# Refining a minibinder against a phage SPbeta YonK protein

Target, the Bacillus phage SPbeta YonK domain-containing protein: MQGILGAVGKALITLQEAGEVIIEKTDELYLDEITYYVEETLKGVKAAYKIEEIEPKVKLKITLQ

Starting minibinder, 83 residues: DENIIFEFLKIILQILLIARAAGGGPSFKKILRFILNVLQEIDNEKDPKDADELMRRNFPQVQKFLKKLEKAKKKQEKKKKKQ

The two are predicted to dock like this:
Amino acid sequence: MQGILGAVGKALITLQEAGEVIIEKTDELYLDEITYYVEETLKGVKAAYKIEEIEPKVKLKITLQ
Amino acid sequence: DENIIFEFLKIILQILLIARAAGGGPSFKKILRFILNVLQEIDNEKDPKDADELMRRNFPQVQKFLKKLEKAKKKQEKKKKKQ
């Protein structure tokens, strides 16, 4: 069972390593639950980023600018 | 509580961003493993009070990692200027 902080942590690590990350919903977590924490954390450190929706409510991409 | 969650996540992201600039290394891999393990443990806590306590308990250690990485970054910058 994957929790929200685990998903957010992995997304932040991928963002750091690659400058971009694809975030997908899971069996237990809606897409906006994961992206809310990622986005608010990025805002909190004043990082520049953009979001591209790949598949509504299923998959999106965040890219550091 | 959301406030402590975001404070915790902000420190973690600061660690990640500094490590990216410094180029990583074996110490960074250990810090990543620690961070992921702590996040998983926090997710496993069913009682919000226990999750908050776990975050508060680990706050000093993640701040220590951030400080260590900031020192390492400054040391690396000094070596580059000498070359």

The site is mostly helical. Target L5, V8, L12, I13, Y37, L42 and V45 form a largely hydrophobic surface, accompanied by polar Q16, E17 and E40. The binder meets it with helices 1 and 2.

All structures and outcomes here come from computation, not experiment. Every replacement is made in the binder, and each trial builds on and is compared with the current lead, the best design so far.

## Trial 1: E2Q and L39H

Problem: Would the binder bind better or worse after E2Q and L39H?

Solution: Far worse, by prediction, with no reliable binding position. Binder E2 only grazes target Y36 and Y37, while L39 in helix 2 rests against target L5. Polar histidine may spoil that hydrophobic pairing, though neither replacement is isolated.

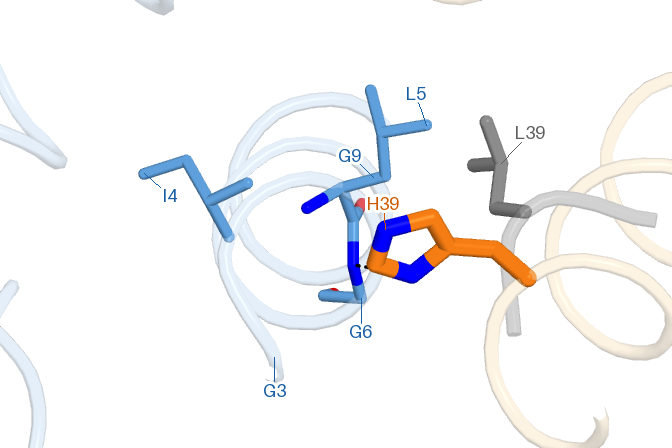
L39H near target G3, I4, L5, G6 and G9, with the old side chain gray, the new orange and target residues blue. In every panel, a dashed line is a polar contact in that particular model; the description keeps to bonds found in a majority of the models.

## Trial 2: L9T and I42F

Problem: Would you expect L9T and I42F to destabilise the complex?

Solution: Yes, severe destabilisation is predicted. Binder L9 nestles among target V8, Y37 and T41, and binder I42 meets target L5. Threonine may underfill its space or phenylalanine overfill its own, but the variant cannot be placed reliably.

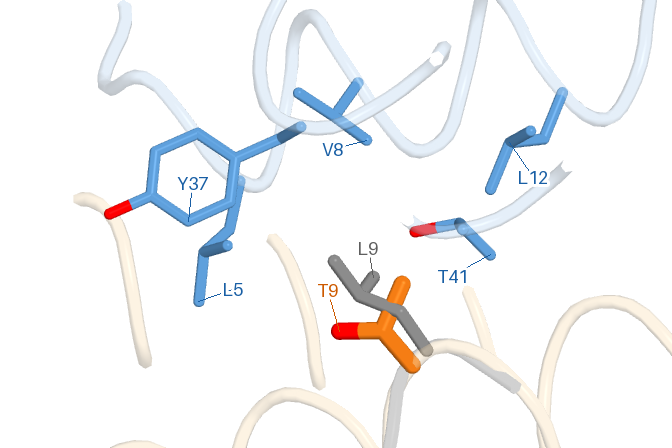
L9T overlaid on the earlier pose, near target L5, V8, Y37 and T41.

## Trial 3: F6L and K79A

Problem: Where does the F6L and K79A variant stand against the current lead?

Solution: Ahead in predicted binding, so both replacements carry forward. In helix 1, L6 keeps phenylalanine's contacts with target Y37 and E40 but loses target Y36. Position 79 in helix 3 has no lasting contact either way. These contacts do not explain the gain.

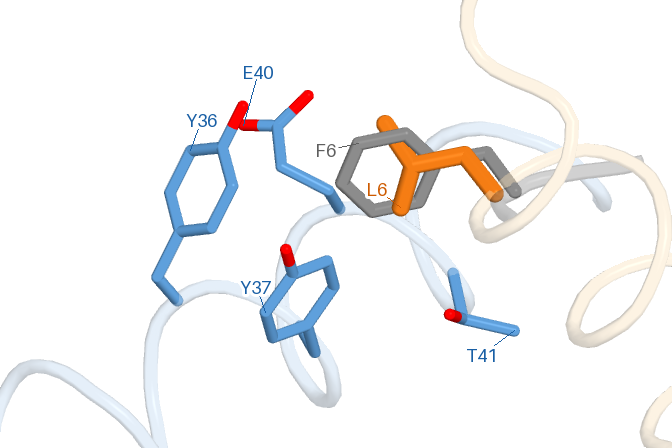
F6L beside target Y36, Y37, E40 and T41.

## Trial 4: L16T and D43F

Problem: Is the L16T and D43F variant worse at binding?

Solution: Yes, far worse in the model, with no dependable pose. Binder L16 lies against target L12, I13 and Q16, while binder D43 hydrogen-bonds to the backbone of target L5 and G6. Threonine offers less hydrophobic surface and phenylalanine's ring cannot make those bonds, so either could be responsible.

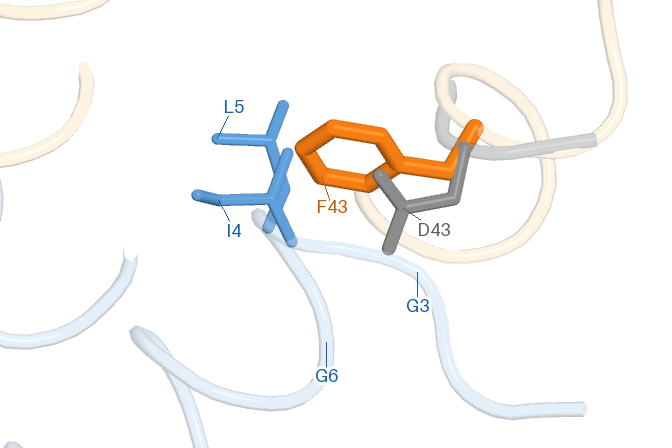
D43F overlaid on the earlier pose, near target G3, I4, L5 and G6.

## Trial 5: R20K

Problem: Is binding impaired by R20K?

Solution: No, predicted binding is about the same, and the current lead keeps R20. Both side chains touch target Q16 and hydrogen-bond to its backbone, suggesting that either long donor serves at this helix 1 position.

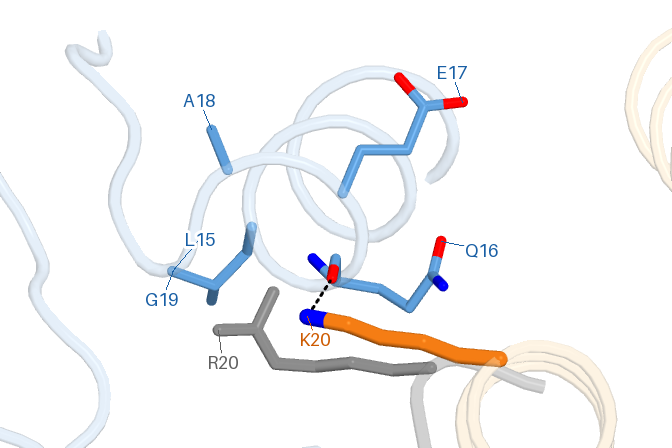
R20K beside target L15 through G19.

## Trial 6: L6W and L17Q

Problem: Would binding be better or worse after L6W and L17Q?

Solution: Far worse, as modelled. Binder L6 contacts target Y37 and E40, while binder L17 only brushes target V45 and L64. Tryptophan may crowd a spot that accepts leucine or phenylalanine, but the new pose is uncertain and glutamine could contribute.

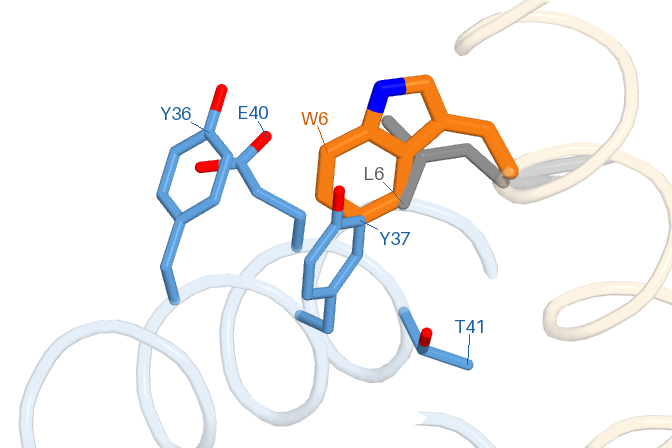
L6W beside target Y36, Y37, E40 and T41.

## Trial 7: L17V and D43N

Problem: Would you expect L17V and D43N to destabilise the complex?

Solution: Yes, it is predicted to be less stable. Binder V17 merely grazes target Q16. Binder N43 touches target G3 and G6 but loses aspartate's backbone hydrogen bonds; a negative charge plausibly suits the exposed amides at the start of this target helix. Binder L16 also loses target L12 as other contacts form, so the cause is unsettled.

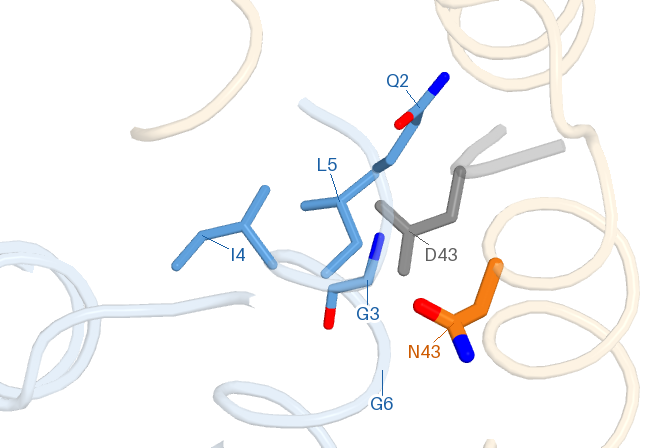
D43N beside target Q2 through G6.

## Trial 8: L39Q

Problem: Where does L39Q stand relative to the current lead?

Solution: Far behind in predicted binding. Glutamine still reaches target L5, which binder L9 now touches too. Contact alone seems insufficient: a polar amide probably gives up water here without gaining a hydrogen-bond partner.

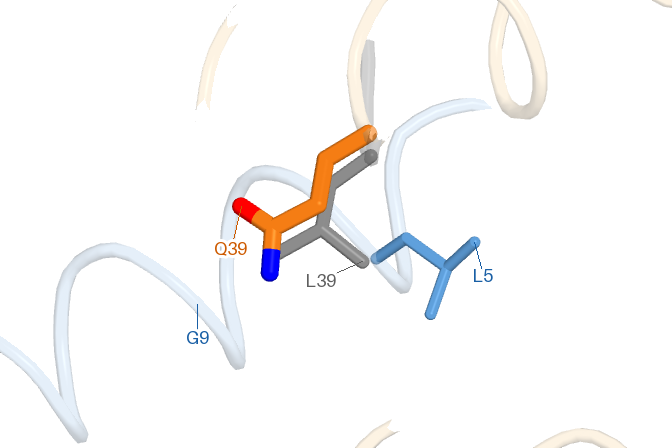
L39Q beside target L5 and G9.

## Trial 9: L16Y

Problem: Is the L16Y variant worse at binding?

Solution: Yes, the computed loss is large. Leucine's fit against target L12, I13 and Q16 gives way to an uncertain pose. Tyrosine may be too bulky for this spot, or its hydroxyl too polar.

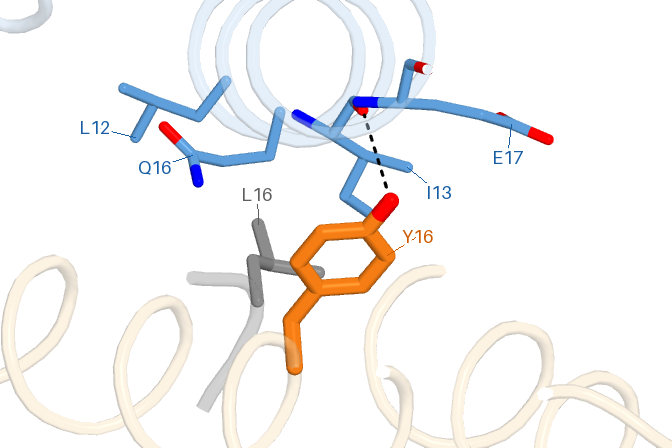
L16Y beside target L12, I13, Q16 and E17.

## Trial 10: L17W and L36E

Problem: Is binding impaired by L17W and L36E?

Solution: Yes, according to the prediction. Binder W17 improves on leucine's glancing contact, hydrogen-bonding to target Q16 and leaning on target V45 and A47. In helix 2, however, E36 puts a charge where leucine met target I13, a cost that may outweigh those gains.

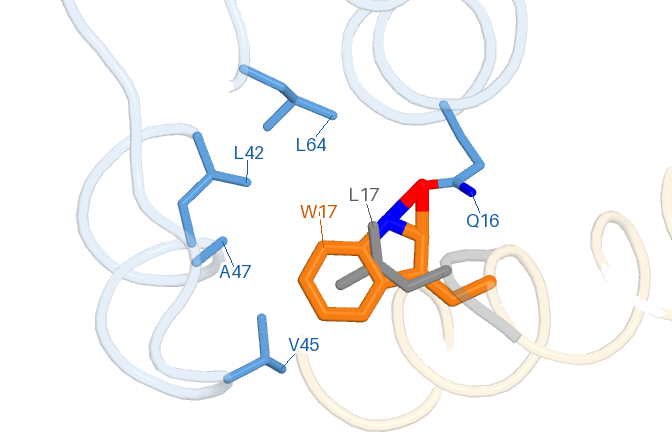
L17W among target Q16, L42, V45, A47 and L64.

## Trial 11: L13E and L32F

Problem: Would the binder bind better or worse after L13E and L32F?

Solution: Far worse, by computation, with no trustworthy placement. Binder L13 sits among target L12, T41, L42 and V45, and binder L32 touches target I13. Burying glutamate in a hydrophobic patch is a likely cause, although phenylalanine's share is unknown.

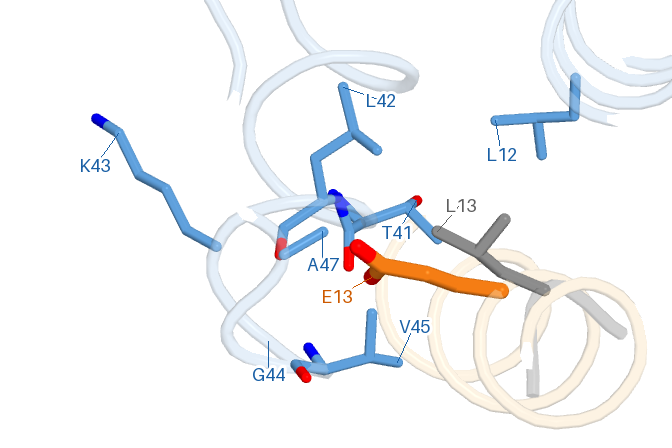
L13E overlaid on the earlier pose, near target L12, T41, L42 and V45.

## Trial 12: A19R and F28Y

Problem: Would you expect A19R and F28Y to destabilise the complex?

Solution: Yes, lower stability is predicted. Binder position 19 makes no lasting contact before or after. In helix 2, Y28 trades packing against target Q16 for a hydrogen bond to target E17, while binder Q14 loses target V45. The lost packing may outweigh this bond and the new contacts with target M1 and I4.

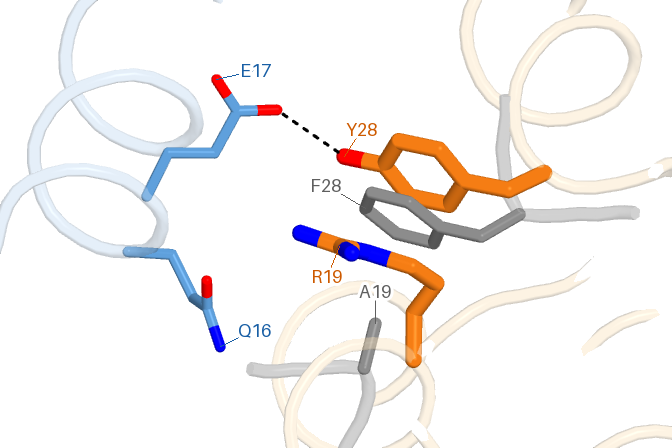
F28Y and A19R with target Q16 and E17.

## Trial 13: L9E and L13I

Problem: Where does the L9E and L13I variant stand?

Solution: Far behind the current lead in modelled binding, without a credible pose. Glutamate would bring charge to where binder L9 meets target V8, Y37 and T41. Isoleucine's different branching might also disturb binder L13's fit against target L12 and V45.

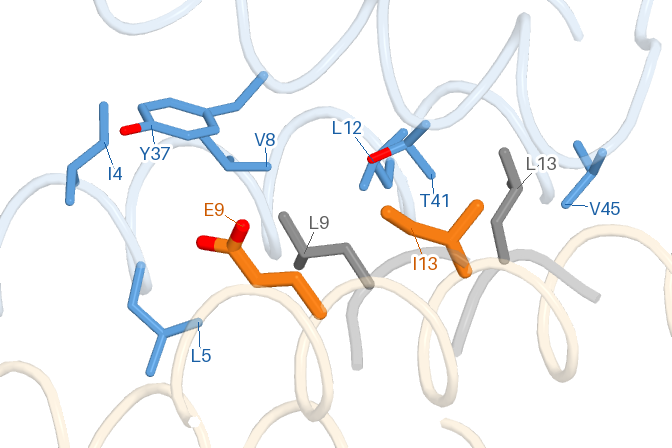
L9E and L13I near target V8, L12, Y37, T41 and V45.

## Trial 14: I5T

Problem: Is the I5T variant worse at binding?

Solution: No, it is predicted to be better and becomes the current lead. Early in helix 1, threonine touches target Y37 just as isoleucine does. A smaller, more polar residue may suit this position, but the contacts reveal no clear reason.

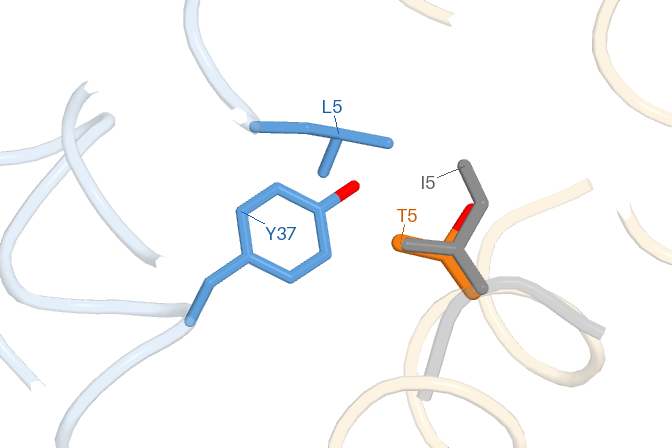
I5T beside target L5 and Y37.

## Trial 15: L16T

Problem: Is binding impaired by L16T alone?

Solution: Yes, predicted binding falls sharply and the pose becomes unreliable. Threonine is probably too short and polar to cover target L12, I13 and Q16 as leucine does. This replacement could account for trial 4 by itself, leaving D43F's effect unknown.

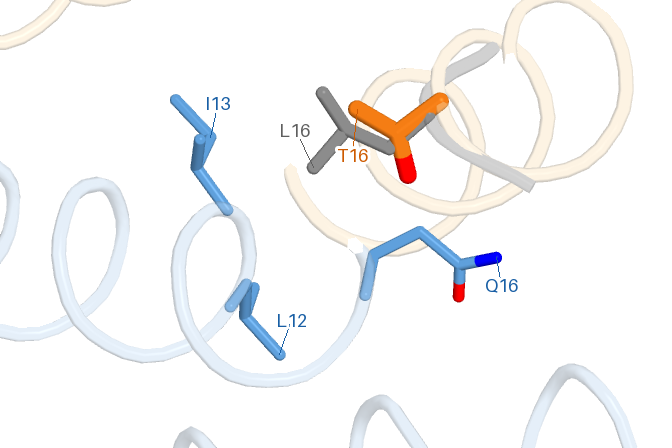
L16T beside target L12, I13 and Q16.

## Trial 16: L13R and L39H

Problem: Would binding be better or worse after L13R and L39H?

Solution: Far worse, the model suggests, with no convincing complex. Binder L13 faces target L12, L42 and V45, and binder L39 faces target L5. Both surfaces probably disfavor charged or polar partners, though the two effects cannot be separated.

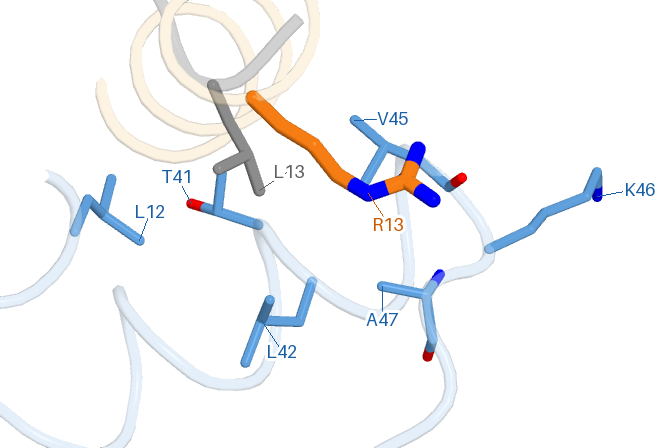
L13R overlaid on the earlier pose, near target L12, T41, L42 and V45.

## Trial 17: L32K and Q76L

Problem: Would you expect L32K and Q76L to destabilise the complex?

Solution: No, it is predicted to be much more stable, and both carry forward. In helix 2, K32 retains leucine's contact with target I13 and adds a salt bridge to target E17. Binder F28 and L36 gain contacts with target Q16 and G9, respectively. Lysine's hydrocarbon stem and charged tip plausibly suit this boundary, though Q76L, off the interface in helix 3, may contribute.

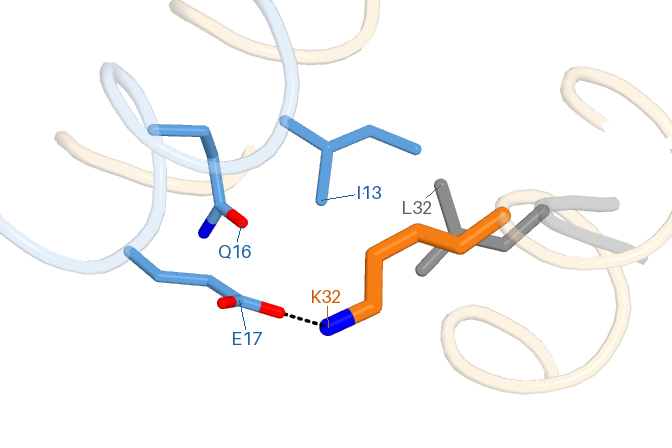
L32K beside target I13, Q16 and E17.

## Trial 18: G23A and K81G

Problem: Where does the G23A and K81G variant stand?

Solution: Behind the current lead in predicted binding. Neither binder position steadily touches the target before or after, so contacts offer no explanation. Alanine might strain the loop at 23, or glycine loosen helix 3 at 81.

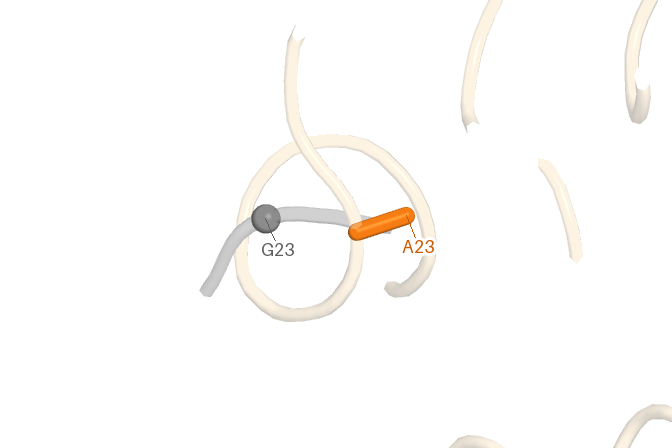
G23A with the old binder overlaid on the new pose and no target residue close enough to draw.

## The final design

The overall best, from trial 17, carries I5T, F6L, L32K, Q76L and K79A and is predicted to bind far better than the start.

Final sequence: DENITLEFLKIILQILLIARAAGGGPSFKKIKRFILNVLQEIDNEKDPKDADELMRRNFPQVQKFLKKLEKAKKKLEKAKKKQ

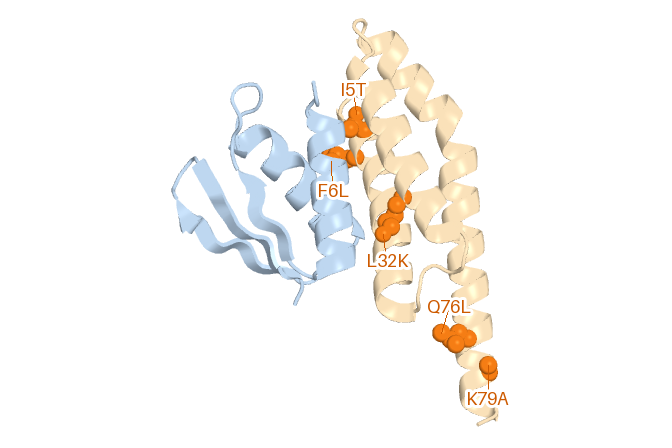
The final complex, target pale blue and binder pale orange, with side chains that differ from the start as orange spheres.

## What this target wants

The predictions favor a leucine-rich binder face: L9, L13 and L16 over the patch around target V8, L12 and T41, with binder L36 against target I13 and binder L39 against target L5. The evidence is cleanest at binder 16, where threonine and tyrosine each fare badly, and at 39, where glutamine does.

Around that core, they favor well-matched polar groups: aspartate at binder 43 for the backbone of target L5 and G6, arginine or lysine at binder 20 for the backbone of target Q16, and lysine at binder 32 spanning target I13 and E17. Beside target Y37, they favor binder T5 and L6. The preferences at 6, 32 and 43 rest on paired replacements.

They argue against putting charge or polar groups in the core, enlarging its leucines to aromatic rings, and assuming that an extra hydrogen bond guarantees a better design.